Design review of a minibinder against a UspA domain-containing protein

Target sequence: MDIDLVLAPVDGSDQSERAAEYAIAVAERYDADLHLLFVIDERLHRDIDSGTVSATAIAEEHRAFTESIRERFHDAHDGVFETSSATAFSETRLMQTPGSVVLDVAEDLNADFIVVPREEGSEEAVGRAATYVIEYASQPVLTV

Starting binder sequence: MSRQEKLDIIIAAAKEAIKRGVSAENVVKAAAKELGVKLTGKEVEDLVREAEDPEQGIRAENFPLPVQLFINSVVTNAAYREEKREKRRQ

The two are predicted to dock like this:
Amino acid sequence: MDIDLVLAPVDGSDQSERAAEYAIAVAERYDADLHLLFVIDERLHRDIDSGTVSATAIAEEHRAFTESIRERFHDAHDGVFETSSATAFSETRLMQTPGSVVLDVAEDLNADFIVVPREEGSEEAVGRAATYVIEYASQPVLTV
Amino acid sequence: MSRQEKLDIIIAAAKEAIKRGVSAENVVKAAAKELGVKLTGKEVEDLVREAEDPEQGIRAENFPLPVQLFINSVVTNAAYREEKREKRRQ
Repeated sequence: MDIDLVLAPVDGSDQSERAAEYAIAVAERYDADLHLLFVIDERLHRDIDSGTVSATAIAEEHRAFTESIRERFHDAHDGVFETSSATAFSETRLMQTPGSVVLDVAEDLNADFIVVPREEGSEEAVGRAATYVIEYASQPVLTV
Repeated sequence: MSRQEKLDIIIAAAKEAIKRGVSAENVVKAAAKELGVKLTGKEVEDLVREAEDPEQGIRAENFPLPVQLFINSVVTNAAYREEKREKRRQ
């Protein structure tokens, strides 16, 4: 089994930042690439729609977070870094959840390894995904 | 999503690239690829020129969050590739 691509789902939380740091370490150890996936869940979507939080403010936090992880990956390892985002809700799909989106992206990218934060104590999208990812992933999963 | 809506997103991404010191041309090409838009070399040049125009009013903040994050991702990915290329020359 070759580990060529590590997927790190993130949502800007401290827990997902720590998980991304472990994903960098795994990618370095296996000489693999890193893909950082920012997950937008229904709670965030509702908060933006209600005006509770600003979409642009969230986008700026996302930019700063992803730049920080990119810089750390670049300093640690000479692999390919890419980032993308996905929504974890749908009016047209049943059971569109953070965990199912992570696994869909992992399949689309042919990711070989997934690193997620522990679900315990997390109200953020990615933390809520951990149990589902562990149960249904075909890839190795590290929870931190 | 229409072709014109995709072109507007590409312009917004190129403007963001310019702000961050990343090649607008690289970002136009990358964003077009991600959006499934075929561009000629002339169209790439025209979109870069539009993004450089201070009177062009398209801004990333005027799009929904998923599009704003897409723009951030495309620019960040392009920045990384440029940075990695420069490091190898040193």

All structures and binding outcomes here are predictions from computed models of the interface, not measurements.

Variant 1 changed N to D at position 77, in the binder's fourth helix. N77 had rested against the target's E82 and hydrogen bonded to the backbone of T83, on a strand. With this change, the binder was predicted to bind much less tightly. D77 only grazed the target's F81 and E82, and the hydrogen bond was gone. Aspartate cannot donate a hydrogen bond as asparagine can, and its charge was probably unwelcome beside E82. The starting design remained the parent.

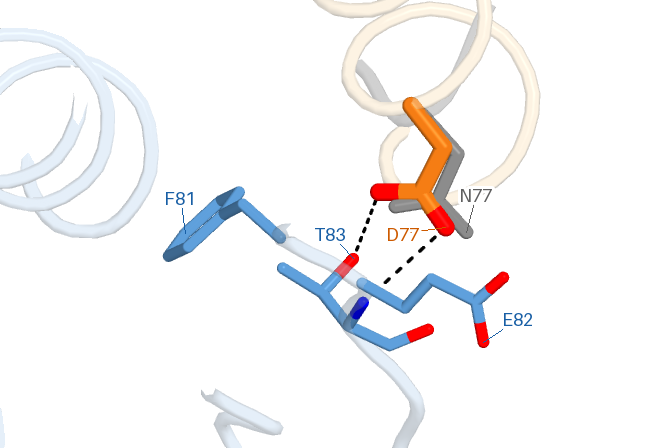
N to D at binder position 77 near target F81, E82 and T83, with the old side chain gray, the new one orange and target residues blue. Throughout, dashed lines are the polar contacts of just the one model drawn; the text goes by what most predictions agree on, which may be fewer bonds.

Variant 2 changed L to Y at position 65, P to L at 66 and R to K at 88. L65 had sat among the target's I40, L44, I48, A55, I58 and A59, P66 had touched I40 and T87, and R88 had no stable contact. The bottom line was far poorer predicted binding. Y65 hydrogen bonded to the target's H45 but left L44, I58 and A59, while L66 kept only T87. The binder's N72 also lost its hydrogen bonds. Extra bulk may have unseated the helix, though no single change could be blamed.

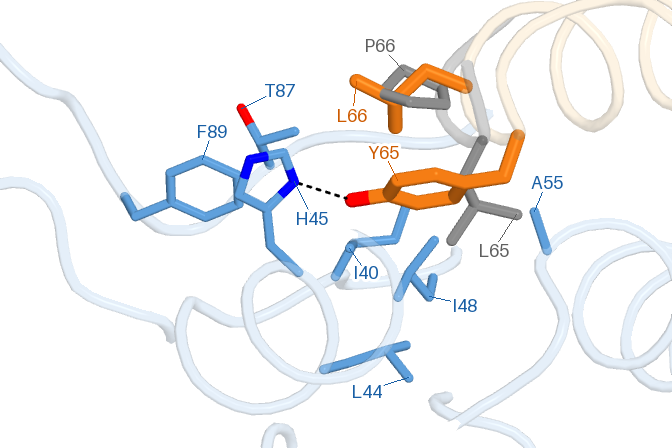
L to Y at 65 and P to L at 66, with target I40, L44, H45, I48, A55, T87 and F89.

Variant 3 changed N to V at position 77, replacing the amide that met the target's E82 and T83. The modelled effect was to weaken binding greatly. No reliable placement on the target emerged. Valine's side chain cannot hydrogen bond, which suggested that avoiding a negative charge here was not enough.

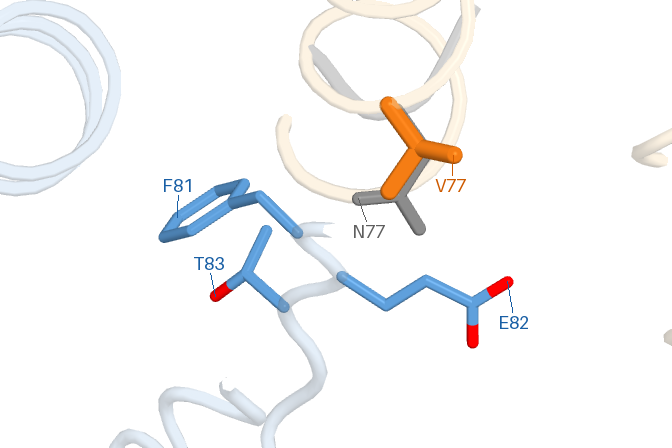
N to V at 77, overlaid on the parent's pose, with target F81, E82 and T83.

Variant 4 changed L to A at position 69, where leucine had lain against the target's F38, I40, A59, H62 and S85. With alanine, the binder appeared in the model to bind less tightly. A69 scarcely reached I40 and S85, and the binder's N72 lost its bond to the target's H62. New contacts with target F89 did not compensate. A methyl group was probably too small to fill this largely hydrophobic site.

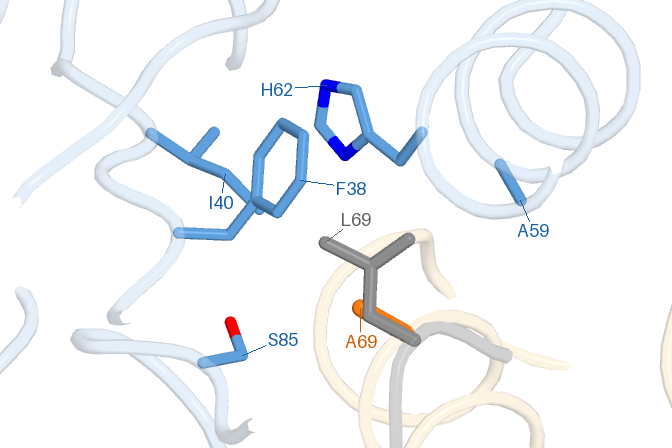
L to A at 69, with target F38, I40, A59, H62 and S85.

Variant 5 changed N to D at position 26, A to Q at 79 and K to R at 84. Only K84 had steadily engaged the target, through a salt bridge to D78 and a hydrogen bond to the G79 backbone, both in a loop. The net result was improved predicted binding. R84 kept both and also packed against G79, Q79 brushed the target's E67 and R70, and D26 made no lasting contact. The binder's K87 and R88 picked up target H74 and D78, respectively. A better grip around the loop was a plausible cause, but no change was tested alone. All three were carried into the new parent.

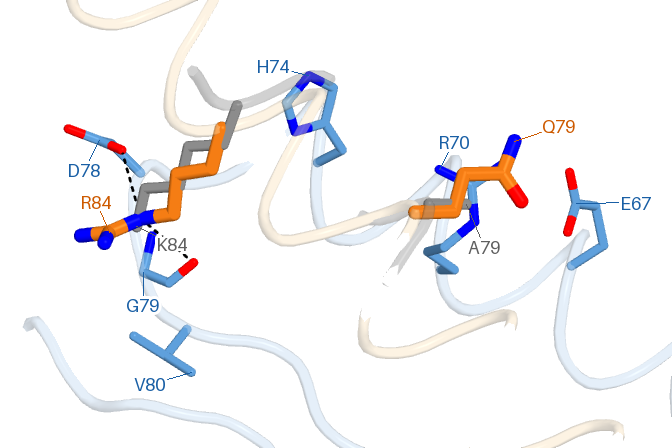
K to R at 84 and A to Q at 79, with target E67, R70, H74, D78, G79 and V80.

Variant 6 changed R to A at position 20, F to Y at 70 and N to D at 72. R20 had leaned on the target's R63, and F70 had skimmed S85. N72 had hydrogen bonded to target H62 and the A59 backbone while packing against H62 and R63. Together, the changes were computed to weaken binding. A20 lost touch, Y70 still only skimmed S85, and D72 formed a salt bridge with R63 in place of asparagine's contacts. That charge pair may have been a poor trade for well-placed hydrogen bonds.

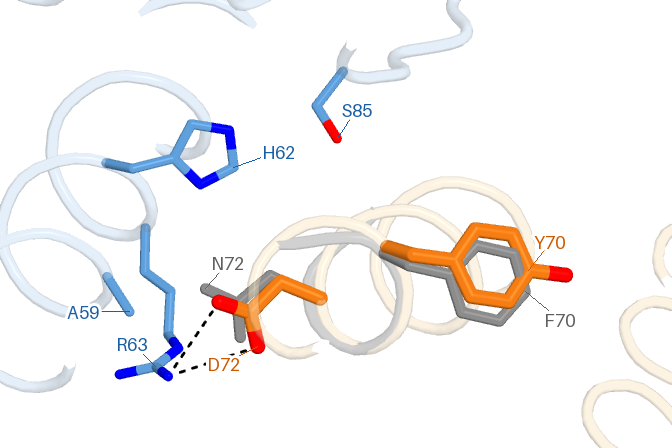
N to D at 72 and F to Y at 70, with target A59, H62, R63 and S85.

Variant 7 changed N to K at position 77, the residue facing the target's E82 and T83. With lysine, the binder was expected to bind far less tightly. It adopted a different pose, with K77 hydrogen bonded to the backbone of target D49. A positive charge might seem a match for E82, but the long side chain probably could not reproduce asparagine's close fit to the strand.

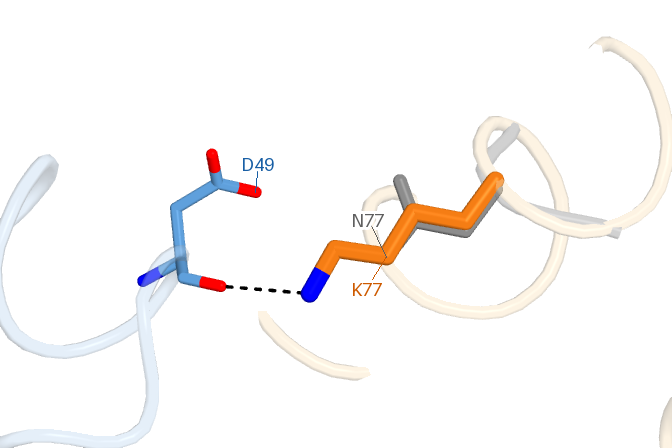
N to K at 77 with target D49, the parent overlaid on the variant's pose.

Variant 8 changed E to A at position 61, Q to R at 68 and R to I at 84. E61 had touched the target's T56, Q68 had touched A59, and R84 had held D78 and G79. On balance, predicted binding was poorer. A61 had no steady partner, R68 added a hydrogen bond to T56, and I84 merely rested against D78. The binder's K87 took over the salt bridge, but its L65, L69 and N72 each shed a contact. Losing arginine's polar hold on the loop may have contributed.

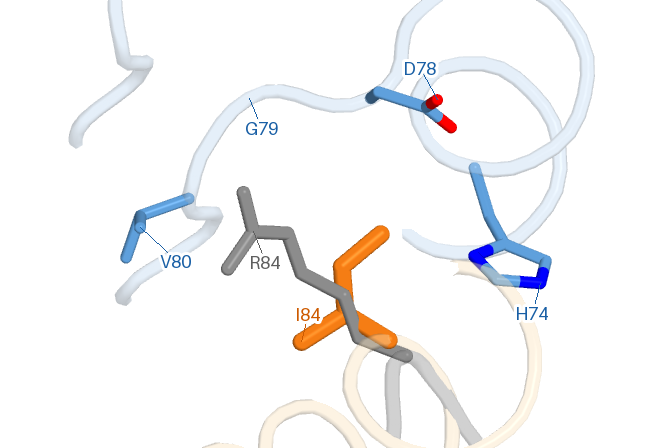
R to I at 84, with target H74, D78, G79 and V80.

Variant 9 changed E to W at position 83, where glutamate had formed a salt bridge with the target's R70. This was predicted to weaken binding. W83 lay against target H74 instead, and other binder residues reached F89, while the binder's P66 left I40. The added packing apparently did not repay the lost charge pair.

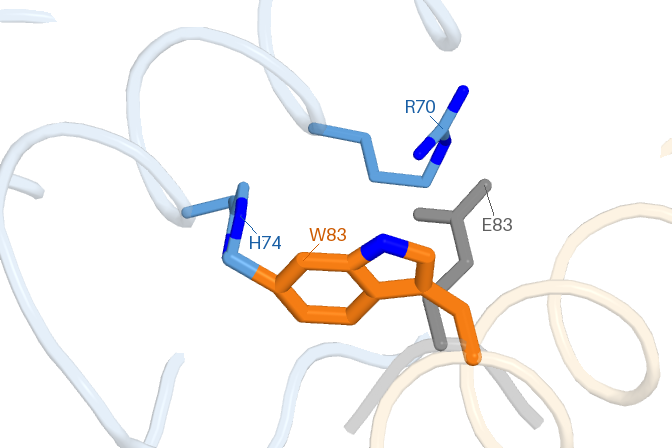
E to W at 83, with target R70 and H74.

Variant 10 changed R to E at position 20, L to S at 69 and N to H at 77. The old residues had met, respectively, the target's R63, the patch around F38 and I40, and the strand at E82 and T83. With these changes, modelled binding was much weaker. The binder found no dependable pose. Positions 69 and 77 had each been sensitive alone, so they were likelier causes than E20.

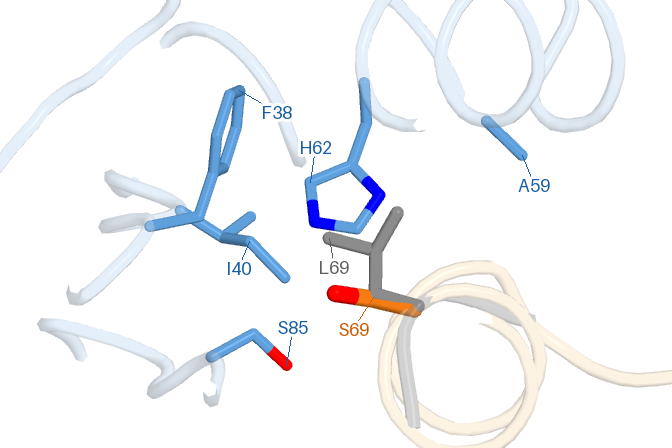
L to S at 69, overlaid on the parent's pose, with target F38, I40, A59, H62 and S85.

Variant 11 changed E to M at position 61, N to R at 77 and K to R at 87. E61 had contacted the target's T56, N77 its E82 and T83, and K87 its H74. The upshot was far poorer predicted binding. The model could not place the binder with confidence. Given the earlier single changes, the loss of N77 was the leading suspect.

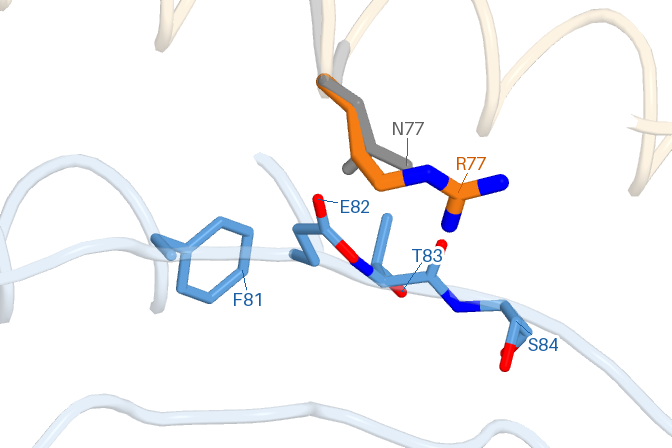
N to R at 77, overlaid on the parent's pose, with target F81, E82, T83 and S84.

Variant 12 changed Y to E at position 80. The tyrosine had packed against the target's R70, F73, H74, V80 and F81 and hydrogen bonded to the G79 backbone. The computed effect was to strengthen binding. E80 formed a salt bridge with R70, hydrogen bonded to H74 and the F81 backbone, and still packed against F81. Nearby, the binder's T76, Q79 and R84 gained packing, although its K87 left H74. A carboxylate probably suited this cluster of hydrogen bond donors better than an aromatic ring did. This variant became the parent.

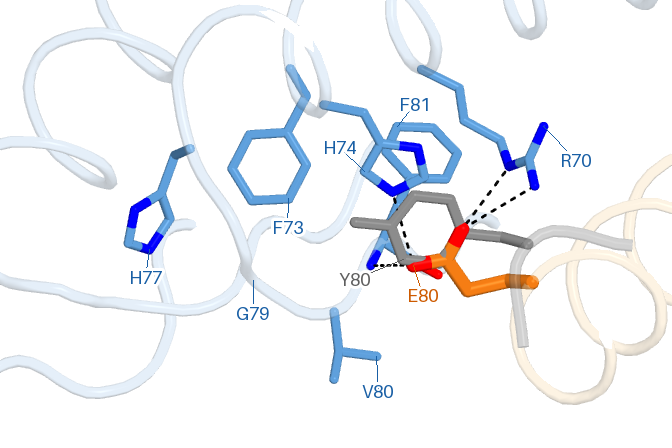
Y to E at 80, with target R70, F73, H74, H77, G79, V80 and F81.

Variant 13 changed L to D at position 65, Q to M at 68 and R to E at 84. L65 had occupied the target's hydrophobic patch around I48, Q68 had contacted T56 and A59, and R84 had paired with D78. With this set, the binder was predicted to bind much less tightly. No trustworthy pose was found. A charge among hydrophobic residues and an acid facing D78 were both plausible liabilities.

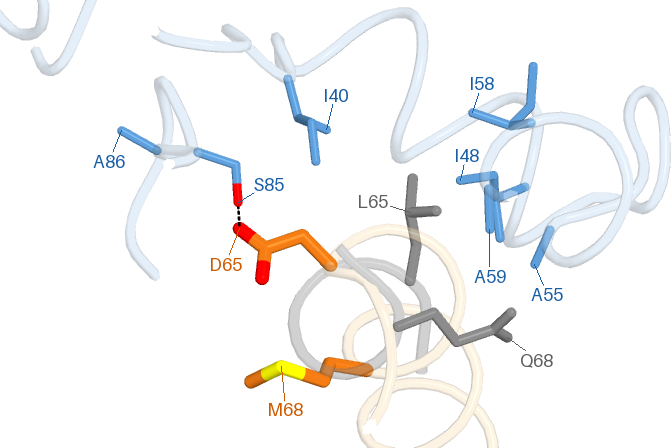
L to D at 65 and Q to M at 68, with target I40, I48, A55, I58, A59, S85 and A86.

Variant 14 changed L to M at position 65, N to S at 77 and E to W at 83. L65 had touched the target's L44, I48, A55, I58 and A59, N77 had bonded to T83, and E83 had paired with R70. The bottom line was poorer modelled binding. M65 stayed in the patch, gaining I40 but losing L44 and A59. S77 hardly reached T83, and W83 again traded R70 for H74. Tryptophan had already been costly alone, so the shares of methionine and serine were unclear.

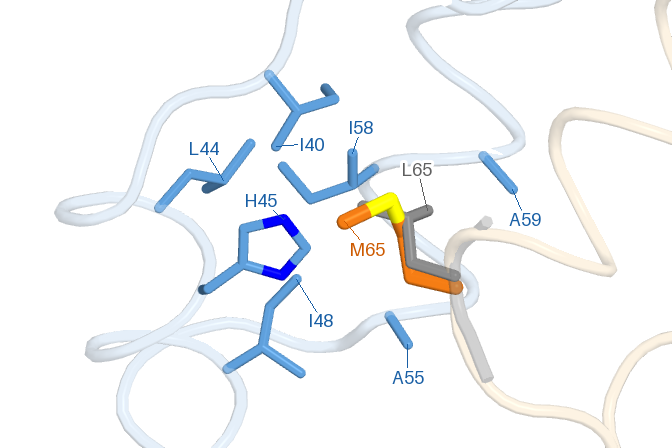
L to M at 65, with target I40, L44, H45, I48, A55, I58 and A59.

Variant 15 changed L to I at position 65, Q to E at 68 and E to D at 80. L65 had filled the patch around target I48, Q68 had hydrogen bonded to T56, and E80 had engaged R70, H74 and F81. These changes were predicted to weaken binding sharply. D80 preserved glutamate's interactions, but I65 moved over to the target's I40, S85, A86 and T87, and E68 lost the hydrogen bond. The trouble therefore seemed to lie near the start of the helix, perhaps in isoleucine's branched shape or the new charge.

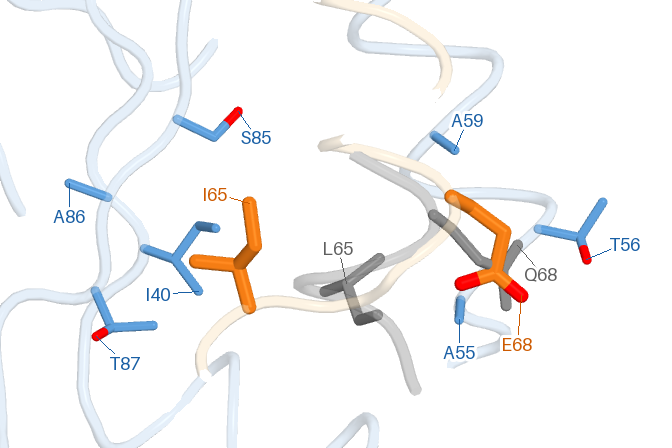
L to I at 65 and Q to E at 68, with target I40, A55, T56, A59, S85, A86 and T87, the parent overlaid on the variant's pose.

Variant 16 changed R to W at position 20, in the binder's first helix, where arginine had rested on the target's R63. With tryptophan, the binder appeared in the model to bind about as tightly. W20 also rested on R63, while the binder's N72 stopped doing so. Positive charge seemed dispensable here. The parent was kept.

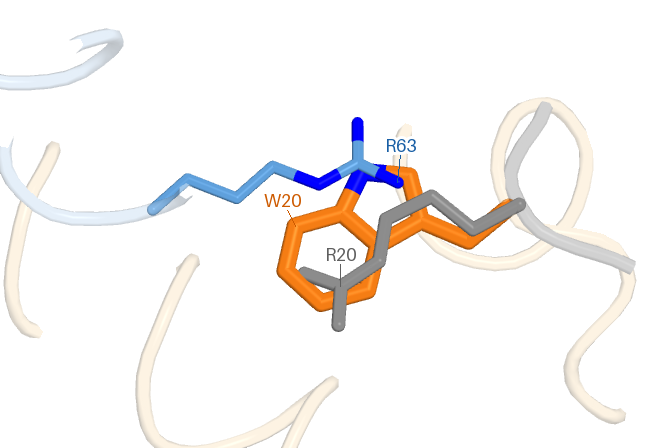
R to W at 20, with target R63.

Variant 17 changed Q to N at position 56, T to S at 76 and Q to R at 79. Q56 had no regular partner, T76 had packed against the target's F81 and T83, and Q79 against R70. Overall, predicted binding was essentially unaffected. N56 made no steady contact, S76 touched the target only lightly, and R79 added a salt bridge to target E67. The gain and loss may have cancelled, or both may have been minor. None of the changes was retained.

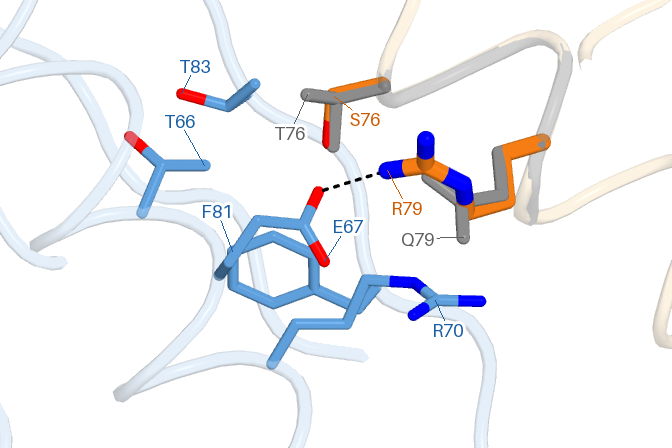
T to S at 76 and Q to R at 79, with target T66, E67, R70, F81 and T83.

Variant 18 changed K to H at position 87, where lysine had formed a salt bridge with the target's D78. This left computed binding about as it was, and the parent stood. H87 had no stable contact. The bridge probably mattered little because the binder's R84 already paired with D78.

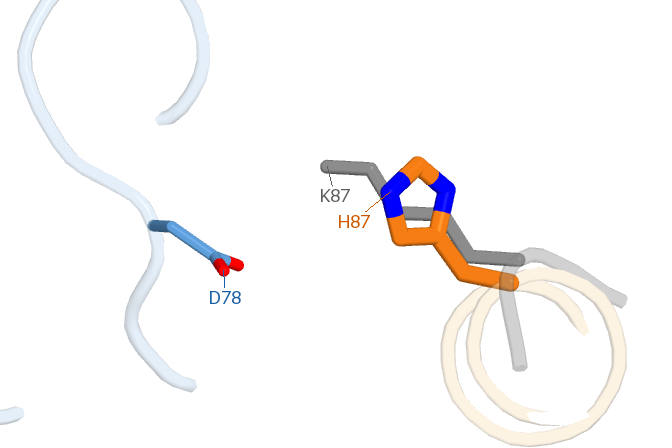
K to H at 87, with target D78.

Variant 19 changed K to R at position 87, again replacing the lysine paired with target D78. With arginine, the binder was predicted to bind about as tightly, and the change was not kept. R87 only brushed D78, further suggesting that this position was peripheral.

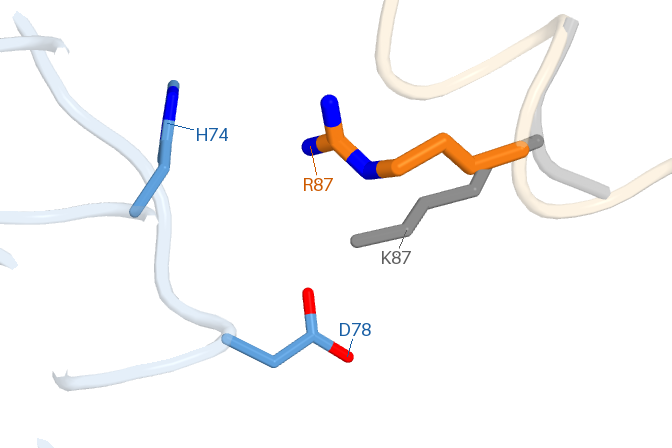
K to R at 87, with target H74 and D78.

The best design was variant 12, with a confidently modelled interface and far better predicted binding than the start. It carried N to D at position 26, A to Q at 79, Y to E at 80 and K to R at 84.

Final binder sequence: MSRQEKLDIIIAAAKEAIKRGVSAEDVVKAAAKELGVKLTGKEVEDLVREAEDPEQGIRAENFPLPVQLFINSVVTNAQEREERREKRRQ

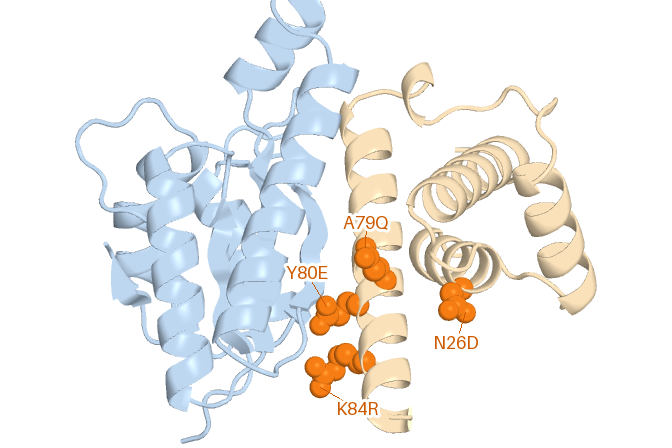
The whole final complex, with the target pale blue, the binder pale orange and side chains that differ from the start as orange spheres.

The predictions favored a binder whose fourth helix matched a different chemistry at each stretch of the target. Near its start, they favored leucine at 65 and 69, with P66 alongside, against the target's hydrophobic surface of F38, I40, L44, I48, A55, I58 and A59. In the middle, they favored asparagine at 72 for target H62 and the A59 backbone, and above all asparagine at 77 for the T83 backbone. Toward its end, they favored acids at 80 and 83 facing target R70, with E80 also reaching H74 and the F81 backbone, and arginine at 84 facing D78 and G79. The evidence for 65, 66, 72 and 84 came only from combined changes.

Binder positions 20 and 87 tolerated the single changes tried. The predictions argued against replacing N77, shrinking L69 or giving up the salt bridge at 83 for aromatic bulk, and, less directly, against putting charge or a large ring at 65 or removing the positive charge at 84.